# Covering a Greasy Patch Ringed by Charge

The surface considered here poses a mixed chemical problem. Tryptophan, isoleucine, leucine and valine side chains form a greasy patch that is best shielded from water, yet arginines and aspartates sit close by and need polar or charged partners. One strand also offers its backbone for pairing. A binder has to satisfy all three demands at once.

## The target and the starting design

The target is a lipase domain-containing protein from the cyanobacterium *Nostoc*. The binder is a minibinder of 64 residues. Every structure and every outcome described here is computed; nothing has been measured.

Target sequence: MVQVNFNIWGNGSVNRSGRIISEAPTYVVIHGYQSSGGNVGNNYKAADWMENITQTIRERESNANIILLDWEEGASSLWYPTSATRTGDVGNQLASYLINNGVDPTYTNLIGHSLGAHIAGTAGSAYREATGLSLAQIVGLDPAGPEFEGKAASERLDASDANRVVSLHTSESLGYDSQLATLDVYAN

Starting binder sequence: ERERERERERERERKKQLLIRALINYPFFNDGDETEEEIEKELEEEMKEEDPNNTTPIRVIRRR

Backbone model:
Amino acid sequence: MVQVNFNIWGNGSVNRSGRIISEAPTYVVIHGYQSSGGNVGNNYKAADWMENITQTIRERESNANIILLDWEEGASSLWYPTSATRTGDVGNQLASYLINNGVDPTYTNLIGHSLGAHIAGTAGSAYREATGLSLAQIVGLDPAGPEFEGKAASERLDASDANRVVSLHTSESLGYDSQLATLDVYAN
Amino acid sequence: ERERERERERERERKKQLLIRALINYPFFNDGDETEEEIEKELEEEMKEEDPNNTTPIRVIRRR
């Protein structure tokens, strides 16, 4: 199993003693290849964009659970396809985490970049399979193309993975180009 | 050559940051009734609020 850390974001930093508040909205932010969501090895420093997005979320949802998912160890393979093969395991662990912590699926949002978009898709699908309920929303930020183009919907981010799936497509060379979401937004 | 590559990376990163901010500020929980054109306009407006010099066109495709 891939090592995954679920970093609960507090007021400007990770709150290592924090707990999920089940009645609150939940946002999980998920990094991609050769990146980090924070762990003991880097003093819980997540990629800048992940930490920046927490401020935007907090301004809109002052009481939200914000989780920065870290899978840096699995995401750091020098051979990209190896890290790509790990997205399923990480997604399943995220689904279990959400179930075990009693999140409200109707107020739970996953935001994934690159490989993290496919992790979010797997988590949404696994959550639905286990509970019969769909998560509210998944946002894919430039979902990864290599190793995922041509795969069945069940093996990648797909519109069926949450009540609403939004995919942002800004990359012309490394991102997933075809439609895969409820809303595909292109800003090329 | 190397200068062109760095310039493309900065533009891509700037565009991504603008879109993330626009998406988070966009009230997407309750947007089931909007047309693709309305969503495009709202996102373009949000991006211009974050960066008035932004000219990136937005295209939205909805799956039924």

In the starting model, the binder's helix 1 lies over the target's I53, L141 and L168. The binder's strand, residues 57 to 62, runs beside the target's strand at D184 and Y186, and the two pair backbone to backbone. At the strand's end, the binder's R63 forms a salt bridge with the target's D158. Each variant below changes the parent, meaning the best design so far.

## The loop after helix 1 and the outer strand

The first variant carries a single substitution, F to N at position 28. In the parent, F28 sits in the loop after helix 1 and only grazes the target's R164. Predicted binding is unchanged, and the parent stays. N28 makes the same slight contact, while the neighbouring P27 gains a backbone hydrogen bond to R164 and L19 loses its contact with A187. Phenylalanine had little hold here, which probably explains why a smaller polar residue costs nothing.

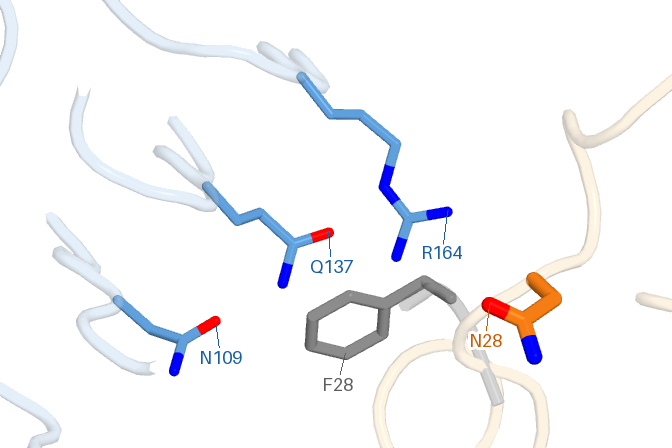
F to N at position 28, with the old side chain in gray, the new one in orange and the target's N109, Q137 and R164 in blue. The close-ups each come from a single predicted structure, whose polar contacts are dashed; the text counts only contacts that most of the models share.

The next variant pairs K to E at position 15 with R to I at position 62. K15, on helix 1, hydrogen-bonds to the backbone of the target's A187 and rests against that residue. R62, on the strand, lies against L183. By the score, this variant and the parent are level, so the parent is kept. E15 has only a faint contact with N188, and I62 still covers L183. The lysine's hydrogen bond seems to add little, though two changes made together could mask each other.

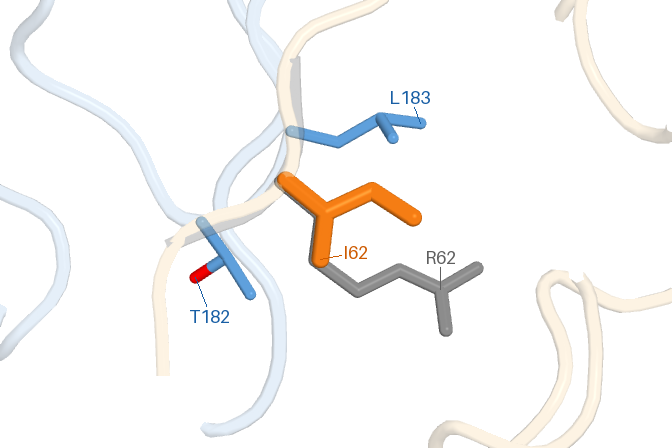
R to I at position 62, beside the target's T182 and L183.

## Helix 1 and the residues beside it

Three substitutions come together in the next variant: R to M at position 21, L to R at position 23 and D to E at position 31. In the parent, R21 touches T56 lightly, L23 covers L168, and D31 lies near R164. The change brings neither a predicted gain nor a predicted loss, and the parent remains. The binder settles differently: M21 now covers L168, V185 and A187, while R23 makes a backbone hydrogen bond to R60. One greasy residue appears to take over from another at L168, which may be why the exchange comes out even.

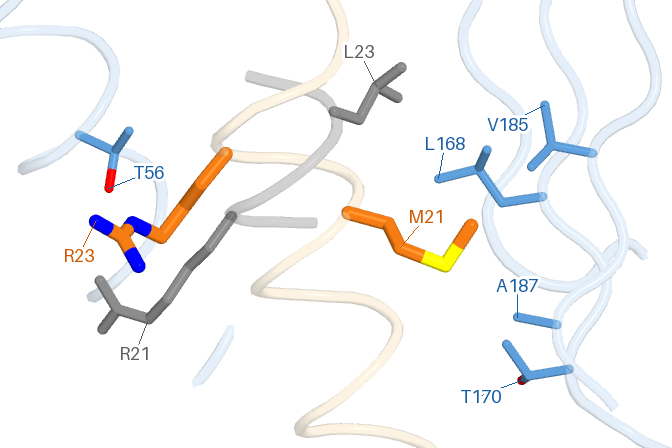
R to M at position 21 and L to R at position 23, near the target's T56, L168, T170, V185 and A187.

Another triple follows: K to Q at position 15, F to L at position 29 and T to S at position 56. K15 has the A187 contacts already described, F29 brushes Q137 and R164 from the loop, and T56 rests against A187. Predicted binding holds steady, and the parent is retained. None of the three new residues keeps a lasting contact with the target. The contacts alone would suggest a loss, so they don't explain this result.

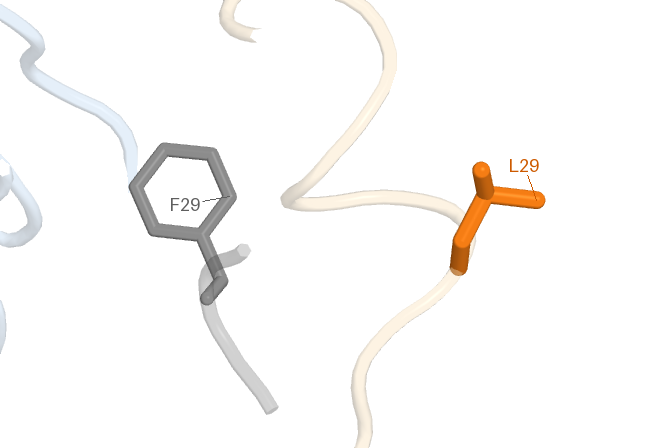
F to L at position 29, with no target residue close enough to be drawn.

Now F to E at position 29 is combined with R to F at position 62. F29 still has only its light touch on Q137 and R164, and R62 lies against L183. The variant is neither superior nor inferior by the score, and the parent is unchanged. E29 has no lasting contact, whereas F62 covers both T182 and L183. The extra greasy contact at position 62 brings no visible benefit, at least in this pairing.

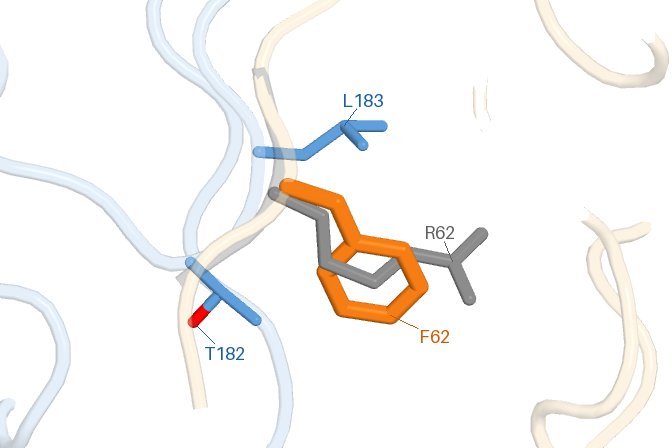
R to F at position 62, beside the target's T182 and L183.

A single substitution comes next, I to L at position 20. I20 sits on helix 1 and covers the target's I53 and L141. This variant is superior by the score and becomes the new parent. L20 keeps both contacts and adds W49, although L19 loses its contact with A187. Leucine and isoleucine are equally greasy, so the likely benefit is the different side-chain shape, which reaches the tryptophan as well.

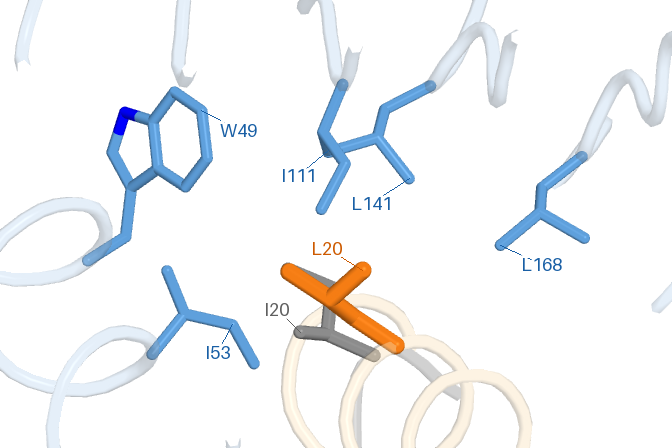
I to L at position 20, among the target's W49, I53, I111, L141 and L168.

## The strand that pairs with the target

The following variant combines L to V at position 19, I to G at position 61 and R to E at position 63. L19 covers L168. I61 lies against Q179 and Y186 and pairs with D184 through its backbone. R63 forms the salt bridge with D158, contacts A159 and T182, and pairs with T182. Predicted binding is reduced, so the parent stands. V19 still covers L168, and both backbone pairings survive, but G61 has no side chain to cover Q179 and Y186, and E63 has lost the salt bridge. An acid facing D158 is a plausible part of the cost, though the three effects can't be separated.

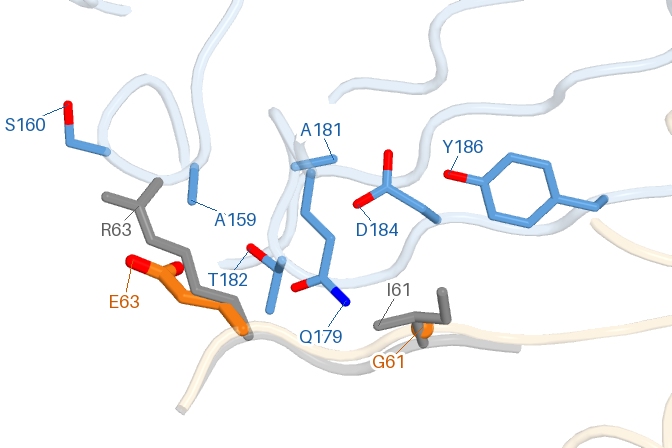
R to E at position 63 and I to G at position 61, near the target's A159, S160, Q179, A181, T182, D184 and Y186.

Next come F to L at position 29, L to M at position 43 and R to M at position 59. F29 skims N109 and Q137, L43 on helix 2 covers V185, and R59 pairs with Y186 through its backbone while lying against it. The result is a predicted loss, and the parent is kept. M43 still covers V185, but M59 turns to V185 and A187, and the pairing with Y186 passes to V60. T56 and I58 also lose their contacts with A187. A disturbed strand is the likeliest reason.

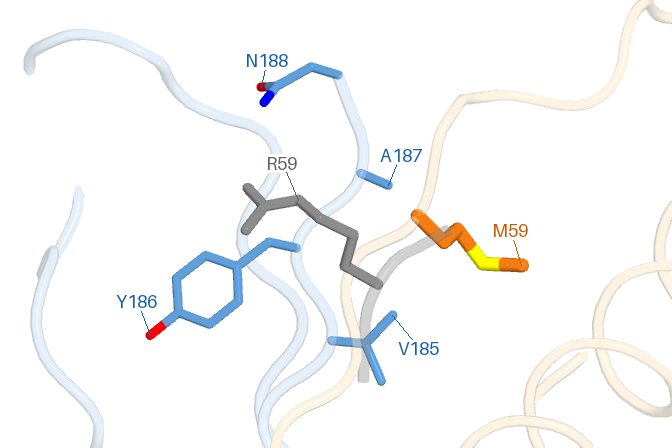
R to M at position 59, near the target's V185, Y186, A187 and N188.

R to M at position 59 returns, this time with R to K at position 62. R59 has the Y186 contacts just described, and R62 covers L183. Predicted binding is weaker than the parent's, which carries on. M59 again moves to V185 and A187, while K62 leaves L183 for Q179 and Y186 and takes up the backbone pairing with D184. The strand's partners have changed once more, which probably matters more than the loss of any one side chain.

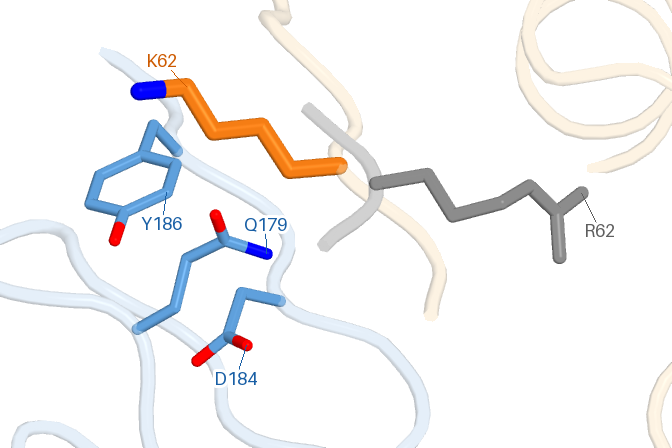
R to K at position 62, near the target's Q179, D184 and Y186.

The next variant joins P to A at position 27 with P to K at position 57. P27, in the loop, has slight contact with R60. P57, at the start of the strand, has slight contact with Y186 and A187. This gives a predicted gain, and the variant becomes the parent. A27 now makes backbone hydrogen bonds to Q137 and R164, and K57 pairs with N188. Proline has no backbone N–H to donate, so removing it may free both stretches to bond; the gain belongs to the pair.

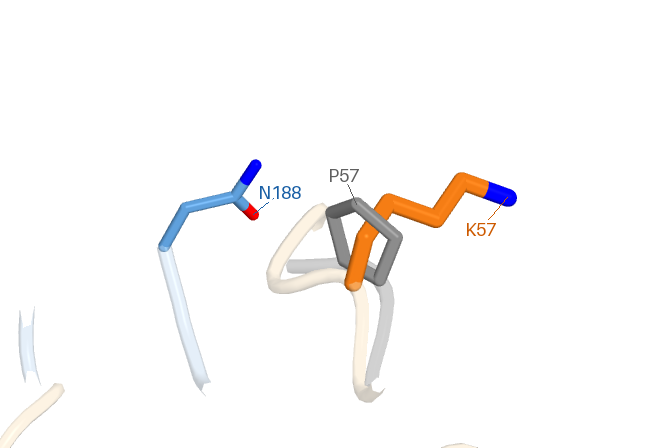
P to K at position 57, beside the target's N188.

## The core of helix 1 and its loop

Q to M at position 17, L to V at position 23 and Y to S at position 26 are made together. Q17 only skims N52, and L23 covers L168. Y26 hydrogen-bonds to R164 and lies against R164 and L183. Predicted binding is improved, and the parent is replaced. M17 covers W49 and I53, V23 keeps L168, and S26 makes a backbone hydrogen bond to R60. Putting a greasy side chain against W49 and I53 is a reasonable source of the gain, but no variant isolates it.

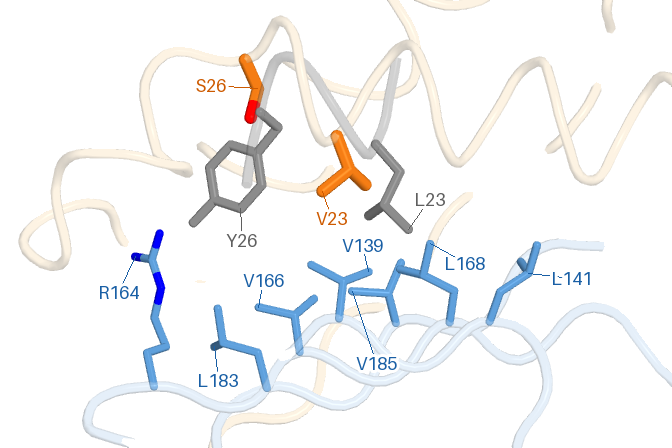
L to V at position 23 and Y to S at position 26, near the target's V139, L141, R164, V166, L168, L183 and V185.

Another variant makes three substitutions: I to V at position 24, F to I at position 28 and F to W at position 29. I24 covers I53 and T56 and has a backbone hydrogen bond to R60. F28 bonds to R164 through its backbone and covers L183. F29 is now well buried against Y27, R60, Q137 and V139, with backbone hydrogen bonds to Q137 and R164. The variant is inferior by the score, and the parent holds. V24 loses its bond to R60, I28 trades L183 for V166, and W29 gives up Y27 and V139. The bulkier tryptophan may fit this pocket poorly, but the blame is shared.

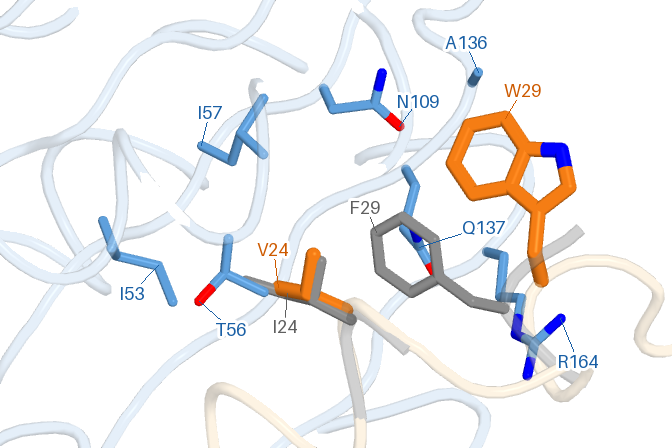
F to W at position 29 and I to V at position 24, near the target's I53, T56, I57, N109, A136, Q137 and R164.

S to I at position 26 is then joined by I to V at position 39. S26 has its backbone hydrogen bond to R60, and I39, on helix 2, covers L183. Predicted binding is weaker, so the parent stays. Neither new residue keeps a lasting contact, and F29 loses its hold on Q137. The smaller valine may fall short of L183, while the isoleucine gains no greasy partner.

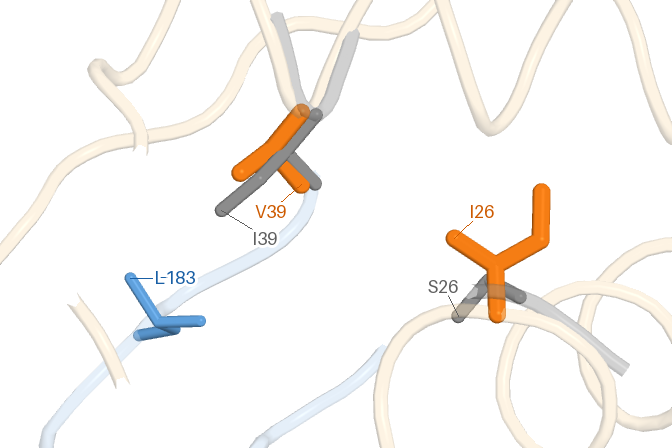
S to I at position 26 and I to V at position 39, near the target's L183.

## Helix 2, the strand and the loop

The next trio is E to D at position 13, L to M at position 43 and V to F at position 60. E13 has no lasting contact, L43 only grazes V185, and V60 covers V185. Predicted binding is much weaker, and the parent is retained. F60 covers both L183 and V185, yet F29 loses R60, I39 loses L183 and I58 loses A187. The larger ring may crowd its neighbours, but the contacts don't settle the matter.

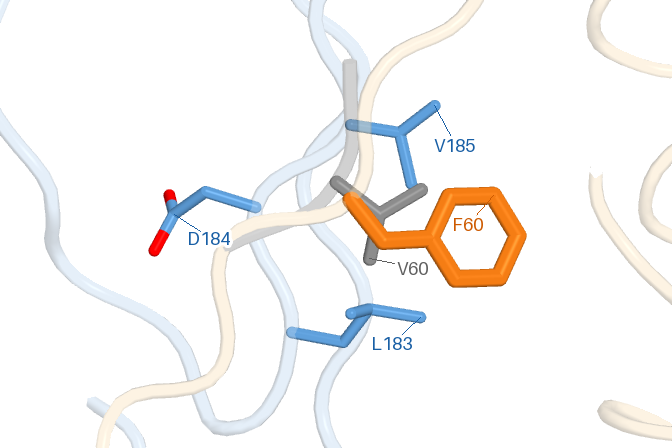
V to F at position 60, near the target's L183, D184 and V185.

The following variant brings together K to Y at position 16, F to W at position 29 and T to D at position 55. K16 covers L141 and forms a salt bridge with D142, F29 has the buried contacts described above, and T55 lies near N188. The predicted loss is large, and the parent is kept. Y16 hydrogen-bonds to D142 but no longer offers a positive charge, W29 again leaves Y27 and V139, and D55 sits much as T55 did. Losing the salt bridge probably contributes, alongside the change at position 29.

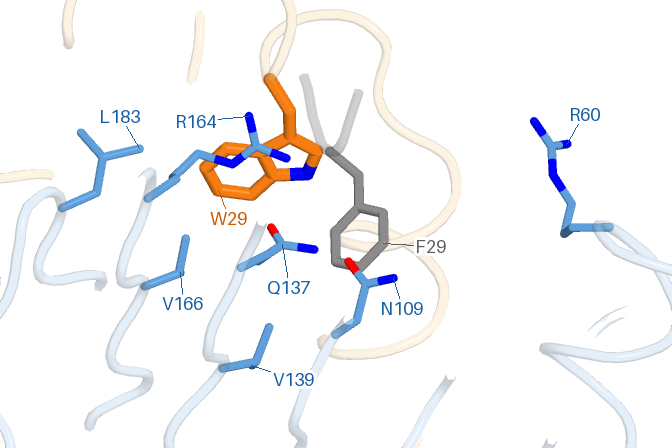
F to W at position 29, near the target's R60, N109, Q137, V139, R164, V166 and L183.

The parent still standing is the overall best. It carries M17, L20, V23, S26, A27 and K57, and its predicted binding is far stronger than that of the starting design.

Final binder sequence: ERERERERERERERKKMLLLRAVINSAFFNDGDETEEEIEKELEEEMKEEDPNNTTKIRVIRRR

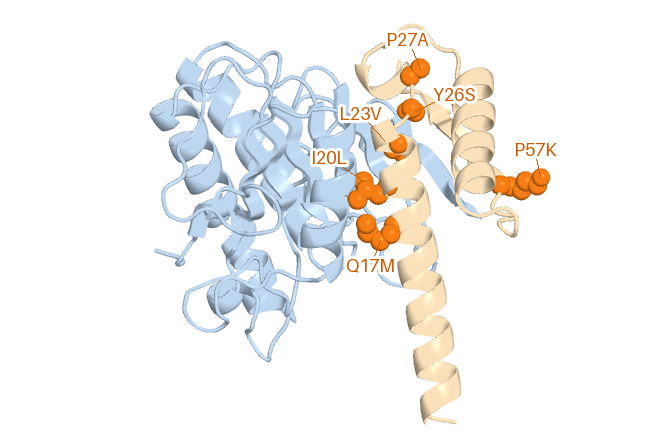
The whole final complex, with the target in pale blue, the binder in pale orange and the side chains that differ from the start as orange spheres.

## What this target wants from a binder

The predictions favor a greasy helix 1. Leucine at position 20 is the clearest lesson, because it was tested alone: it reaches W49 as well as I53. Methionine at position 17 extends that cover, though its gain came in company. L168 accepts leucine or valine from position 23.

In the loop, phenylalanine at position 29 seems worth keeping once it is buried against Y27 and V139; both variants with tryptophan there lost, each alongside other changes. Before that burial, leucine or glutamate made no visible difference in two combinations. Position 26 seems better served by serine than isoleucine, and position 27 by a residue other than proline.

Along the strand, the pairing with T182, D184, Y186 and N188 appears central. Arginine at position 59 looks safer than methionine, and valine at position 60 safer than phenylalanine. Position 62 tolerates isoleucine or phenylalanine over L183. Positive charge suits position 63, facing D158, and position 16, facing D142, while position 15 seems free to vary. What to avoid, as far as these combined tests can show, is acid beside D158, extra bulk in places already filled, and changes that shift the strand's pairing.